The starting design was an antibody Fv against KdsC, the bacterial 3-deoxy-D-manno-octulosonate 8-phosphate phosphatase.

Target: MTSPNGINGSGMEAAGKILASARKVRLVAFDVDGVLTDGKVSYTSSGEEIKSFNVRDGHAIRLARRAGLTVAFITGRKSPMVDIRAMDLGVEHVFQGVKDKIVVLDSLLSTLGLDHSQVAYMGDDLVDLPVLLKVGLGCAVADAPLEVRDRAAIVFDSPGGCGAARDLIVFILKAQNMWDSILKRYL

Starting design: VH: QVQLLQGGAGLLKPSETLSLTCAVYGGTLSLLSRSWIRQPPGKGLEWIGEIYRNGSTSYNPSLESRISISVDTSKNQVFLRVRFVTAADTAVYFCSGVRVDVEIFSALHIWGQGTMVTVSS VL: DIVMTQSPLSLPVTPGEPASISCRSSQSVEEDDDLTYLVWYLQKPGQAPHLLIYLADTLASGVPGRFSGSGSGTDFTLKISRVEVEDVGVYYCMQGSNGIYTFGQGTKLEIK

Binder residues carry H: or L: and are numbered sequentially along each chain, without an antibody scheme; unprefixed residues are the target's. The Fv sat over the loop and helix running from G9 to I18. CDR-H3 and the light chain enclosed M12, L:E31 and L:D33 paired with K17, and the heavy loops reached across to A152, D157 and F171. All structures and outcomes here came from computation, and none from an assay.

After S to G at position H:106, the binder was predicted to bind far more loosely. This CDR-H3 serine had hydrogen bonded to the M12 backbone, whereas glycine only grazed M12 and A15, and the pose shifted. Losing that anchor while making the loop more flexible probably explained the drop.

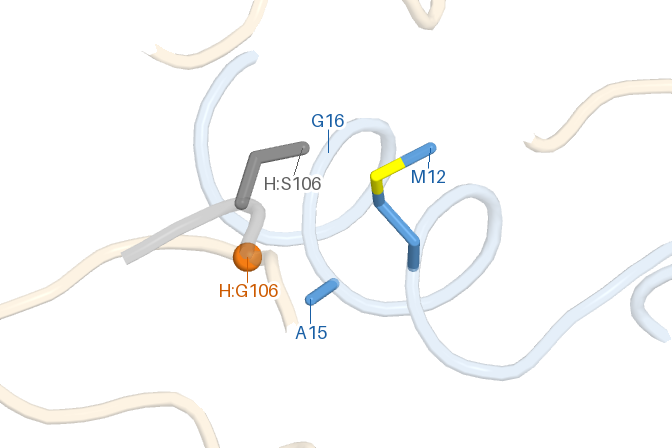
S to G at position H:106 near M12, A15 and G16, with old side chains gray, new ones orange and target residues blue. Here and below, any dashes link polar atoms that lie close in one sampled model; the discussion ignores those that don't recur across predictions.

With V to I at position H:98 and E to D at position L:31, predicted binding went up against the incumbent. The CDR-H3 isoleucine kept valine's contacts with G11 and M12. In CDR-L1, the shorter aspartate retained the K17 salt bridge without crowding the like-charged E13. Either snugger packing or reduced repulsion could have helped, and both substitutions were carried forward.

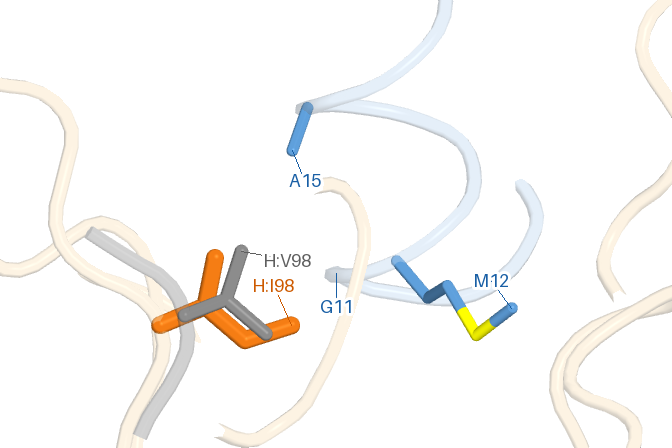
V to I at position H:98 beside G11, M12 and A15.

Applied to the incumbent, V to W at position H:100 disfavored binding in the model. Valine had rested against the hydrophobic I18, I154 and F171. Tryptophan also reached L19, but CDR-H1 lost its hydrogen bonds to D157, suggesting that the bulky ring disturbed the wider fit.

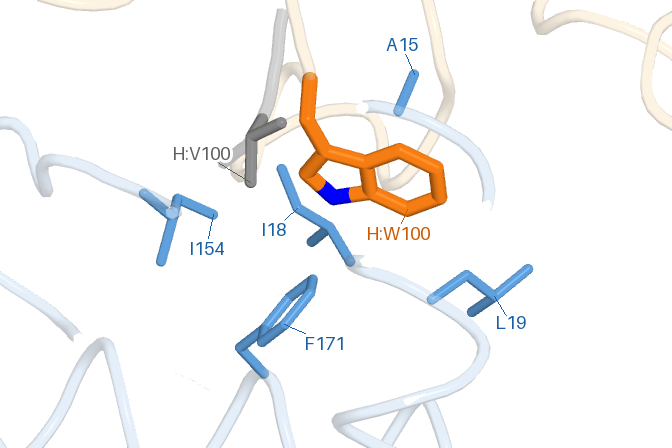
V to W at position H:100 among A15, I18, L19, I154 and F171.

The model said that L to Q at position H:32, Y to E at position L:37 and S to D at position L:97 greatly weakened the interface. The mutant had no reliable pose, so its contacts were unknown. H:L32 had covered A14, A15 and I18, while L:Y37 and, faintly, L:S97 had touched E13. Two new acids near that glutamate were a plausible cause, as was a polar amide on a nonpolar patch.

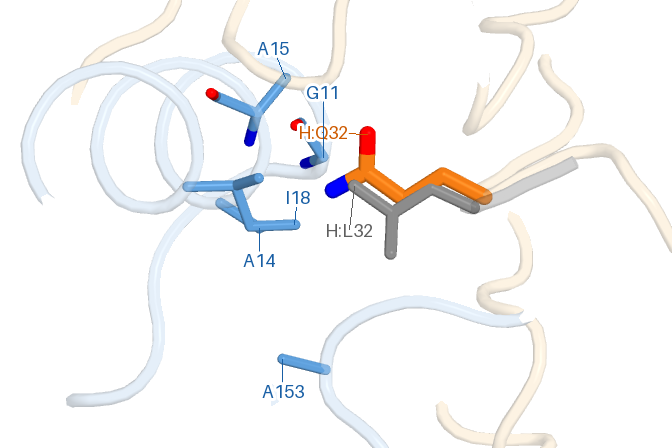
L to Q at position H:32, laid onto the earlier pose, near A14, A15 and I18.

Together, E to S at position H:50, R to H at position H:53 and S to D at position H:56 yielded a binder expected to grip far less firmly. In CDR-H2, histidine bonded to the backbone of A152 and A153, and aspartate reached S3. However, serine lost glutamate's hydrogen bond to the G11 backbone, and H:V100 left I18. The new peripheral bonds apparently could not replace these central contacts.

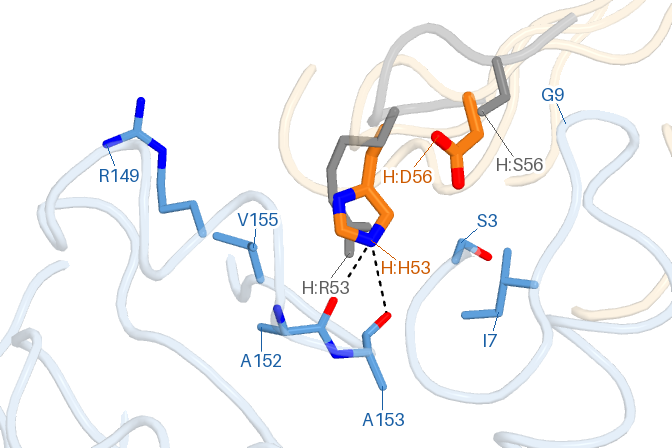
R to H at position H:53 and S to D at position H:56, with S3, R149, A152 and A153.

After I to H at position H:104 and Y to I at position L:37, the binder was predicted to bind more loosely. H:I104 had nestled among A15, I18, L19 and F171, where the more polar histidine found no lasting contact. L:I37 still met M12 and E13, making the CDR-H3 substitution the likelier cause, though it was not isolated.

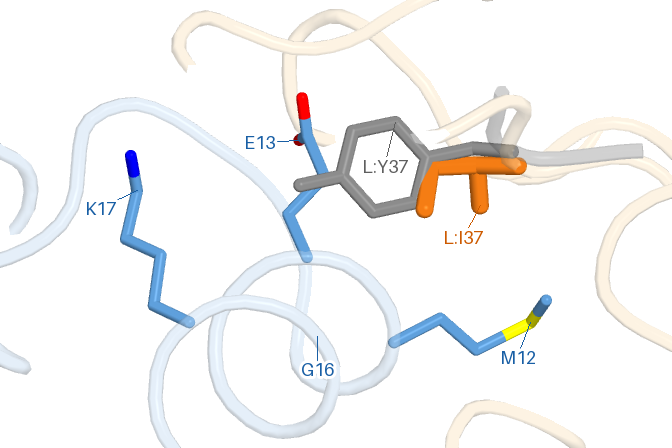
Y to I at position L:37 beside M12, E13, G16 and K17.

With Y to W at position H:59 and V to P at position H:100, computed binding went down. Neither aromatic at H:59 made steady contact with the target. Proline only brushed valine's partners I18, I154 and F171, and its rigid backbone may have reshaped CDR-H3, since H:V102 and H:I104 also lost contacts.

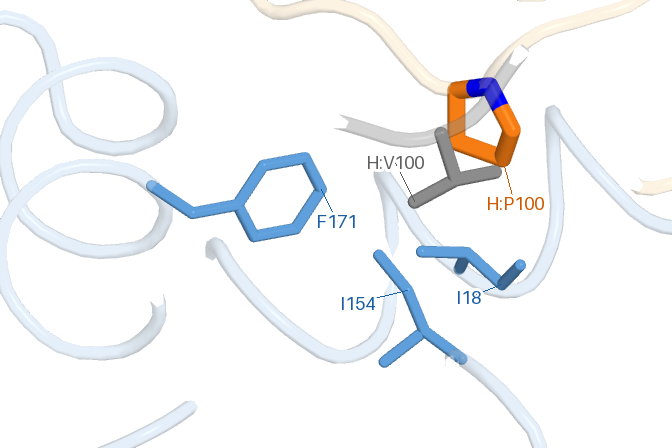
V to P at position H:100 facing I18, I154 and F171.

Applied to the incumbent, A to I at position H:107 was predicted to favor binding. Alanine had hardly reached M12, whereas isoleucine lay against M12, A15 and L19, apparently filling a nonpolar gap between CDR-H3 and the helix. CDR-H1 lost backbone bonds to D157, while CDR-H2 gained contacts with R149 and D150. This mutant became the incumbent.

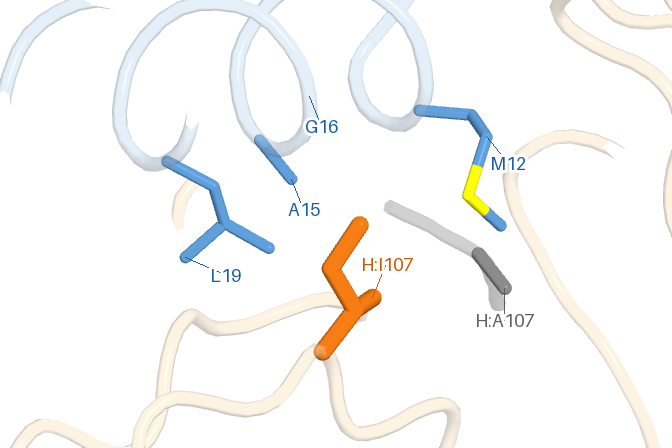
A to I at position H:107 with M12, A15, G16 and L19, the old binder laid onto the new pose.

The model said that Y to R at position H:52 and Y to L at position L:101 left interface strength about the same. Arginine kept the hydrogen bond to the G9 backbone and added one to N8. Leucine gave up the CDR-L3 tyrosine's bonds to the G11 and M12 backbone. A gain may have offset a loss, and neither substitution was kept.

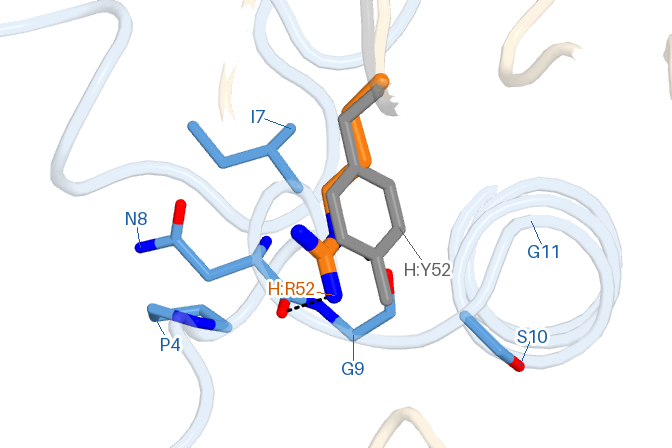
Y to R at position H:52 along N8, G9, S10 and G11.

The combination of N to Q at position H:54, V to S at position H:100 and Y to W at position L:37 yielded a binder expected to grip much less firmly. Glutamine still touched D150, and tryptophan added G16 to tyrosine's contacts. Serine bonded to the A15 backbone but let go of I154 and F171. A small polar group seemed ill-suited to that hydrophobic patch, although the other substitutions may have contributed.

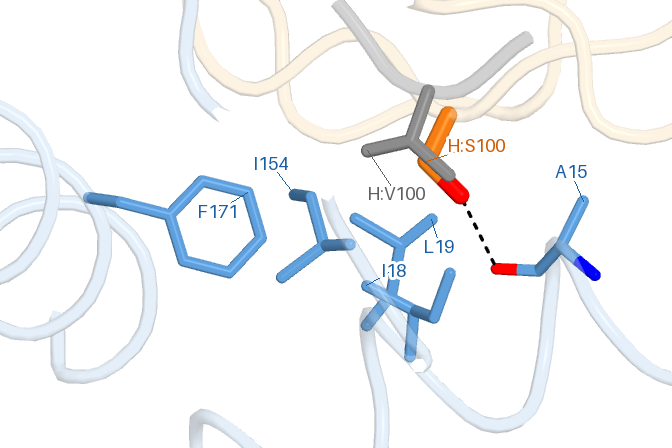
V to S at position H:100 among A15, I18, L19, I154 and F171.

After S to G at position H:56, the binder was predicted to bind as before. The CDR-H2 serine had only skimmed P4, and glycine made no steady contact, so there was seemingly little to lose. The incumbent stayed.

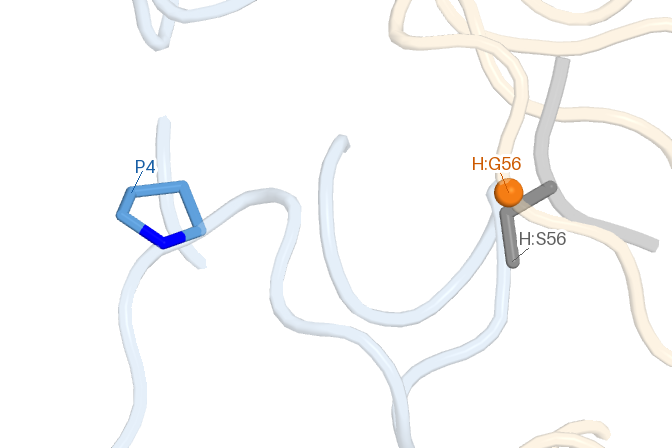
S to G at position H:56 near P4.

With F to N at position H:105, Y to W at position L:37 and G to A at position L:96, computed binding was flat. Asparagine traded phenylalanine's contacts with L19 and R23 for K174, keeping F171 and A175. Tryptophan extended to G16 and K17, and alanine touched M12 while preserving the backbone bond to S10. None was kept, but the result suggested that tryptophan at L:37 was tolerable, pointing back to H:S100 in the earlier loss.

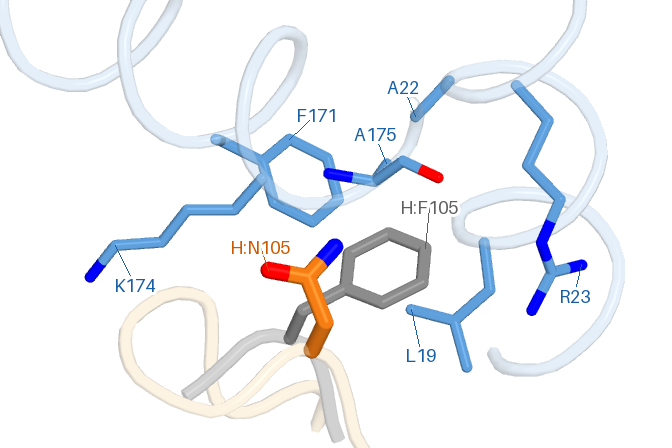
F to N at position H:105 near L19, R23, F171, K174 and A175.

Applied to the incumbent, S to N at position H:30 was binding-neutral in the model. Serine had by then only grazed V155 and D157, and asparagine restored a hydrogen bond to D157. A bond at the rim probably gained little over one to water, and the substitution was dropped.

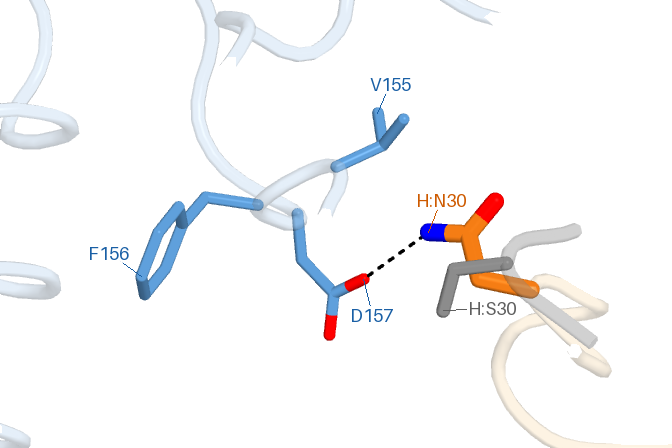
S to N at position H:30 beside V155, F156 and D157.

The model said that L to I at position H:29 and V to T at position H:102 left the interface intact. Neither residue at H:29 touched the target steadily. Threonine, similar in shape to valine, kept F156 and F171 and added I154, so shape may have mattered more than polarity there. The incumbent was retained.

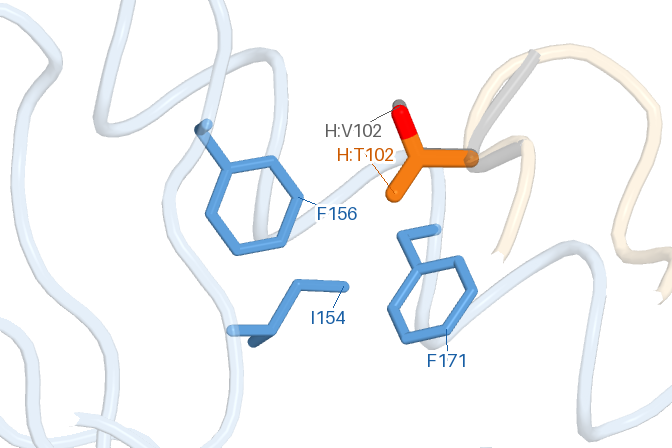
V to T at position H:102 against I154, F156 and F171.

Changing L to I at position L:35, G to Q at position L:96 and N to Y at position L:98 yielded a binder expected to grip less firmly. Isoleucine largely withdrew from K17 and A20. Glutamine bonded to S10 in place of glycine's backbone bond, and tyrosine lost the backbone bond to E13. The larger residues may have distorted CDR-L3, but the three effects could not be separated.

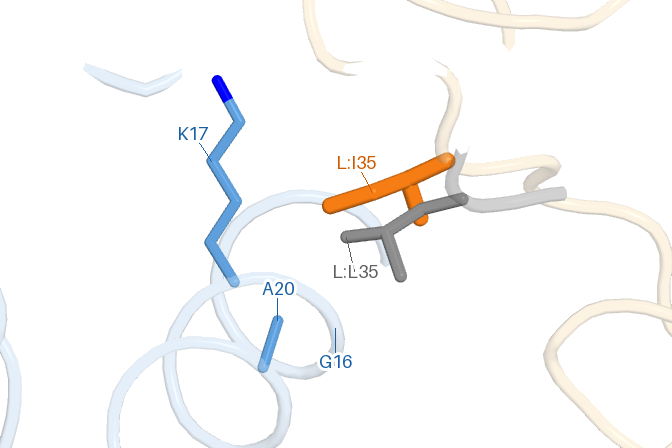
L to I at position L:35 near G16, K17 and A20.

After S to G at position H:56, F to V at position H:105 and L to E at position H:108, the binder was predicted to bind tighter. Valine left L19 and R23 and sat against F171, K174 and A175, much as asparagine had. Glycine, neutral on its own earlier, only brushed P4, and H:108 made no steady contact before or after. The contacts did not clearly explain the gain. All three substitutions were carried forward.

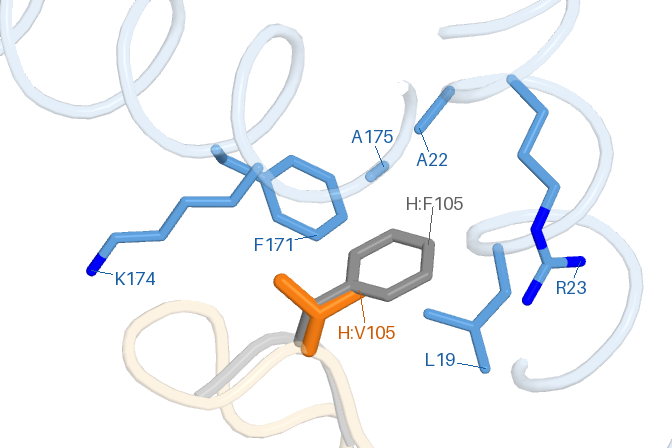
F to V at position H:105 near L19, R23, F171, K174 and A175.

With L to M at position H:32, predicted binding was flat. In CDR-H1, methionine kept I18 but lost leucine's contacts with A14 and A15. Staying hydrophobic was perhaps enough, and the incumbent stood.

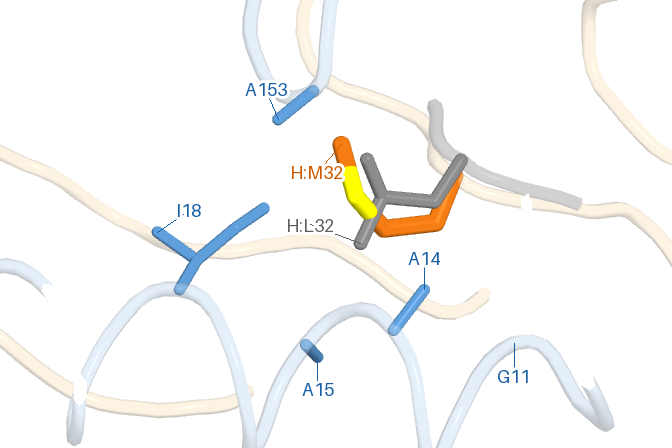
L to M at position H:32 beside A14, A15 and I18.

The best design overall carried H:G56, H:I98, H:V105, H:I107, H:E108 and L:D31. Its interface was confidently modelled, and it was predicted to bind far better than the start.

Final design: VH: QVQLLQGGAGLLKPSETLSLTCAVYGGTLSLLSRSWIRQPPGKGLEWIGEIYRNGGTSYNPSLESRISISVDTSKNQVFLRVRFVTAADTAVYFCSGIRVDVEIVSIEHIWGQGTMVTVSS VL: DIVMTQSPLSLPVTPGEPASISCRSSQSVEDDDDLTYLVWYLQKPGQAPHLLIYLADTLASGVPGRFSGSGSGTDFTLKISRVEVEDVGVYYCMQGSNGIYTFGQGTKLEIK

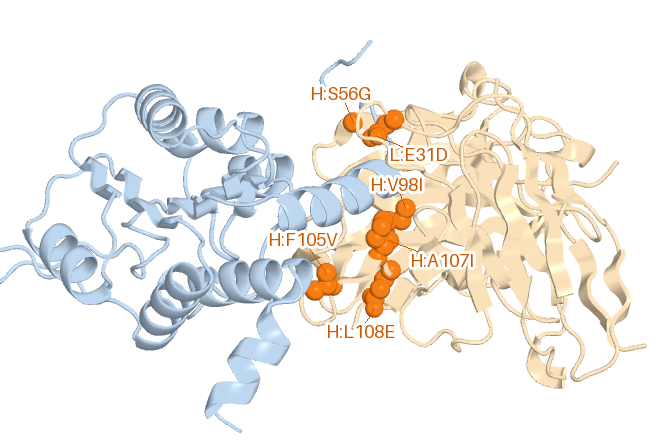
The final complex, with the target pale blue, the binder pale orange and side chains differing from the start as orange spheres.

The predictions favored aliphatic side chains sized to the nonpolar surface formed by M12, A15, I18, L19 and F171. Isoleucine at H:107 was the one gain traced to a single substitution. The best design also had isoleucine at H:98 and H:104, valine at H:100 and H:105, and leucine at H:32, where methionine served too. Around this core, the predictions favored keeping H:S106 and the hydrogen bonds from H:E50 and CDR-L3 to the S10–E13 stretch. Rim positions H:30 and H:56 appeared tolerant.

The clearest things to avoid were glycine at H:106 and tryptophan at H:100. On the weaker evidence of combined substitutions, the predictions also disfavored proline or serine at H:100, polar residues at H:32 and H:104, extra acids near E13, and bulky side chains at L:96 and L:98.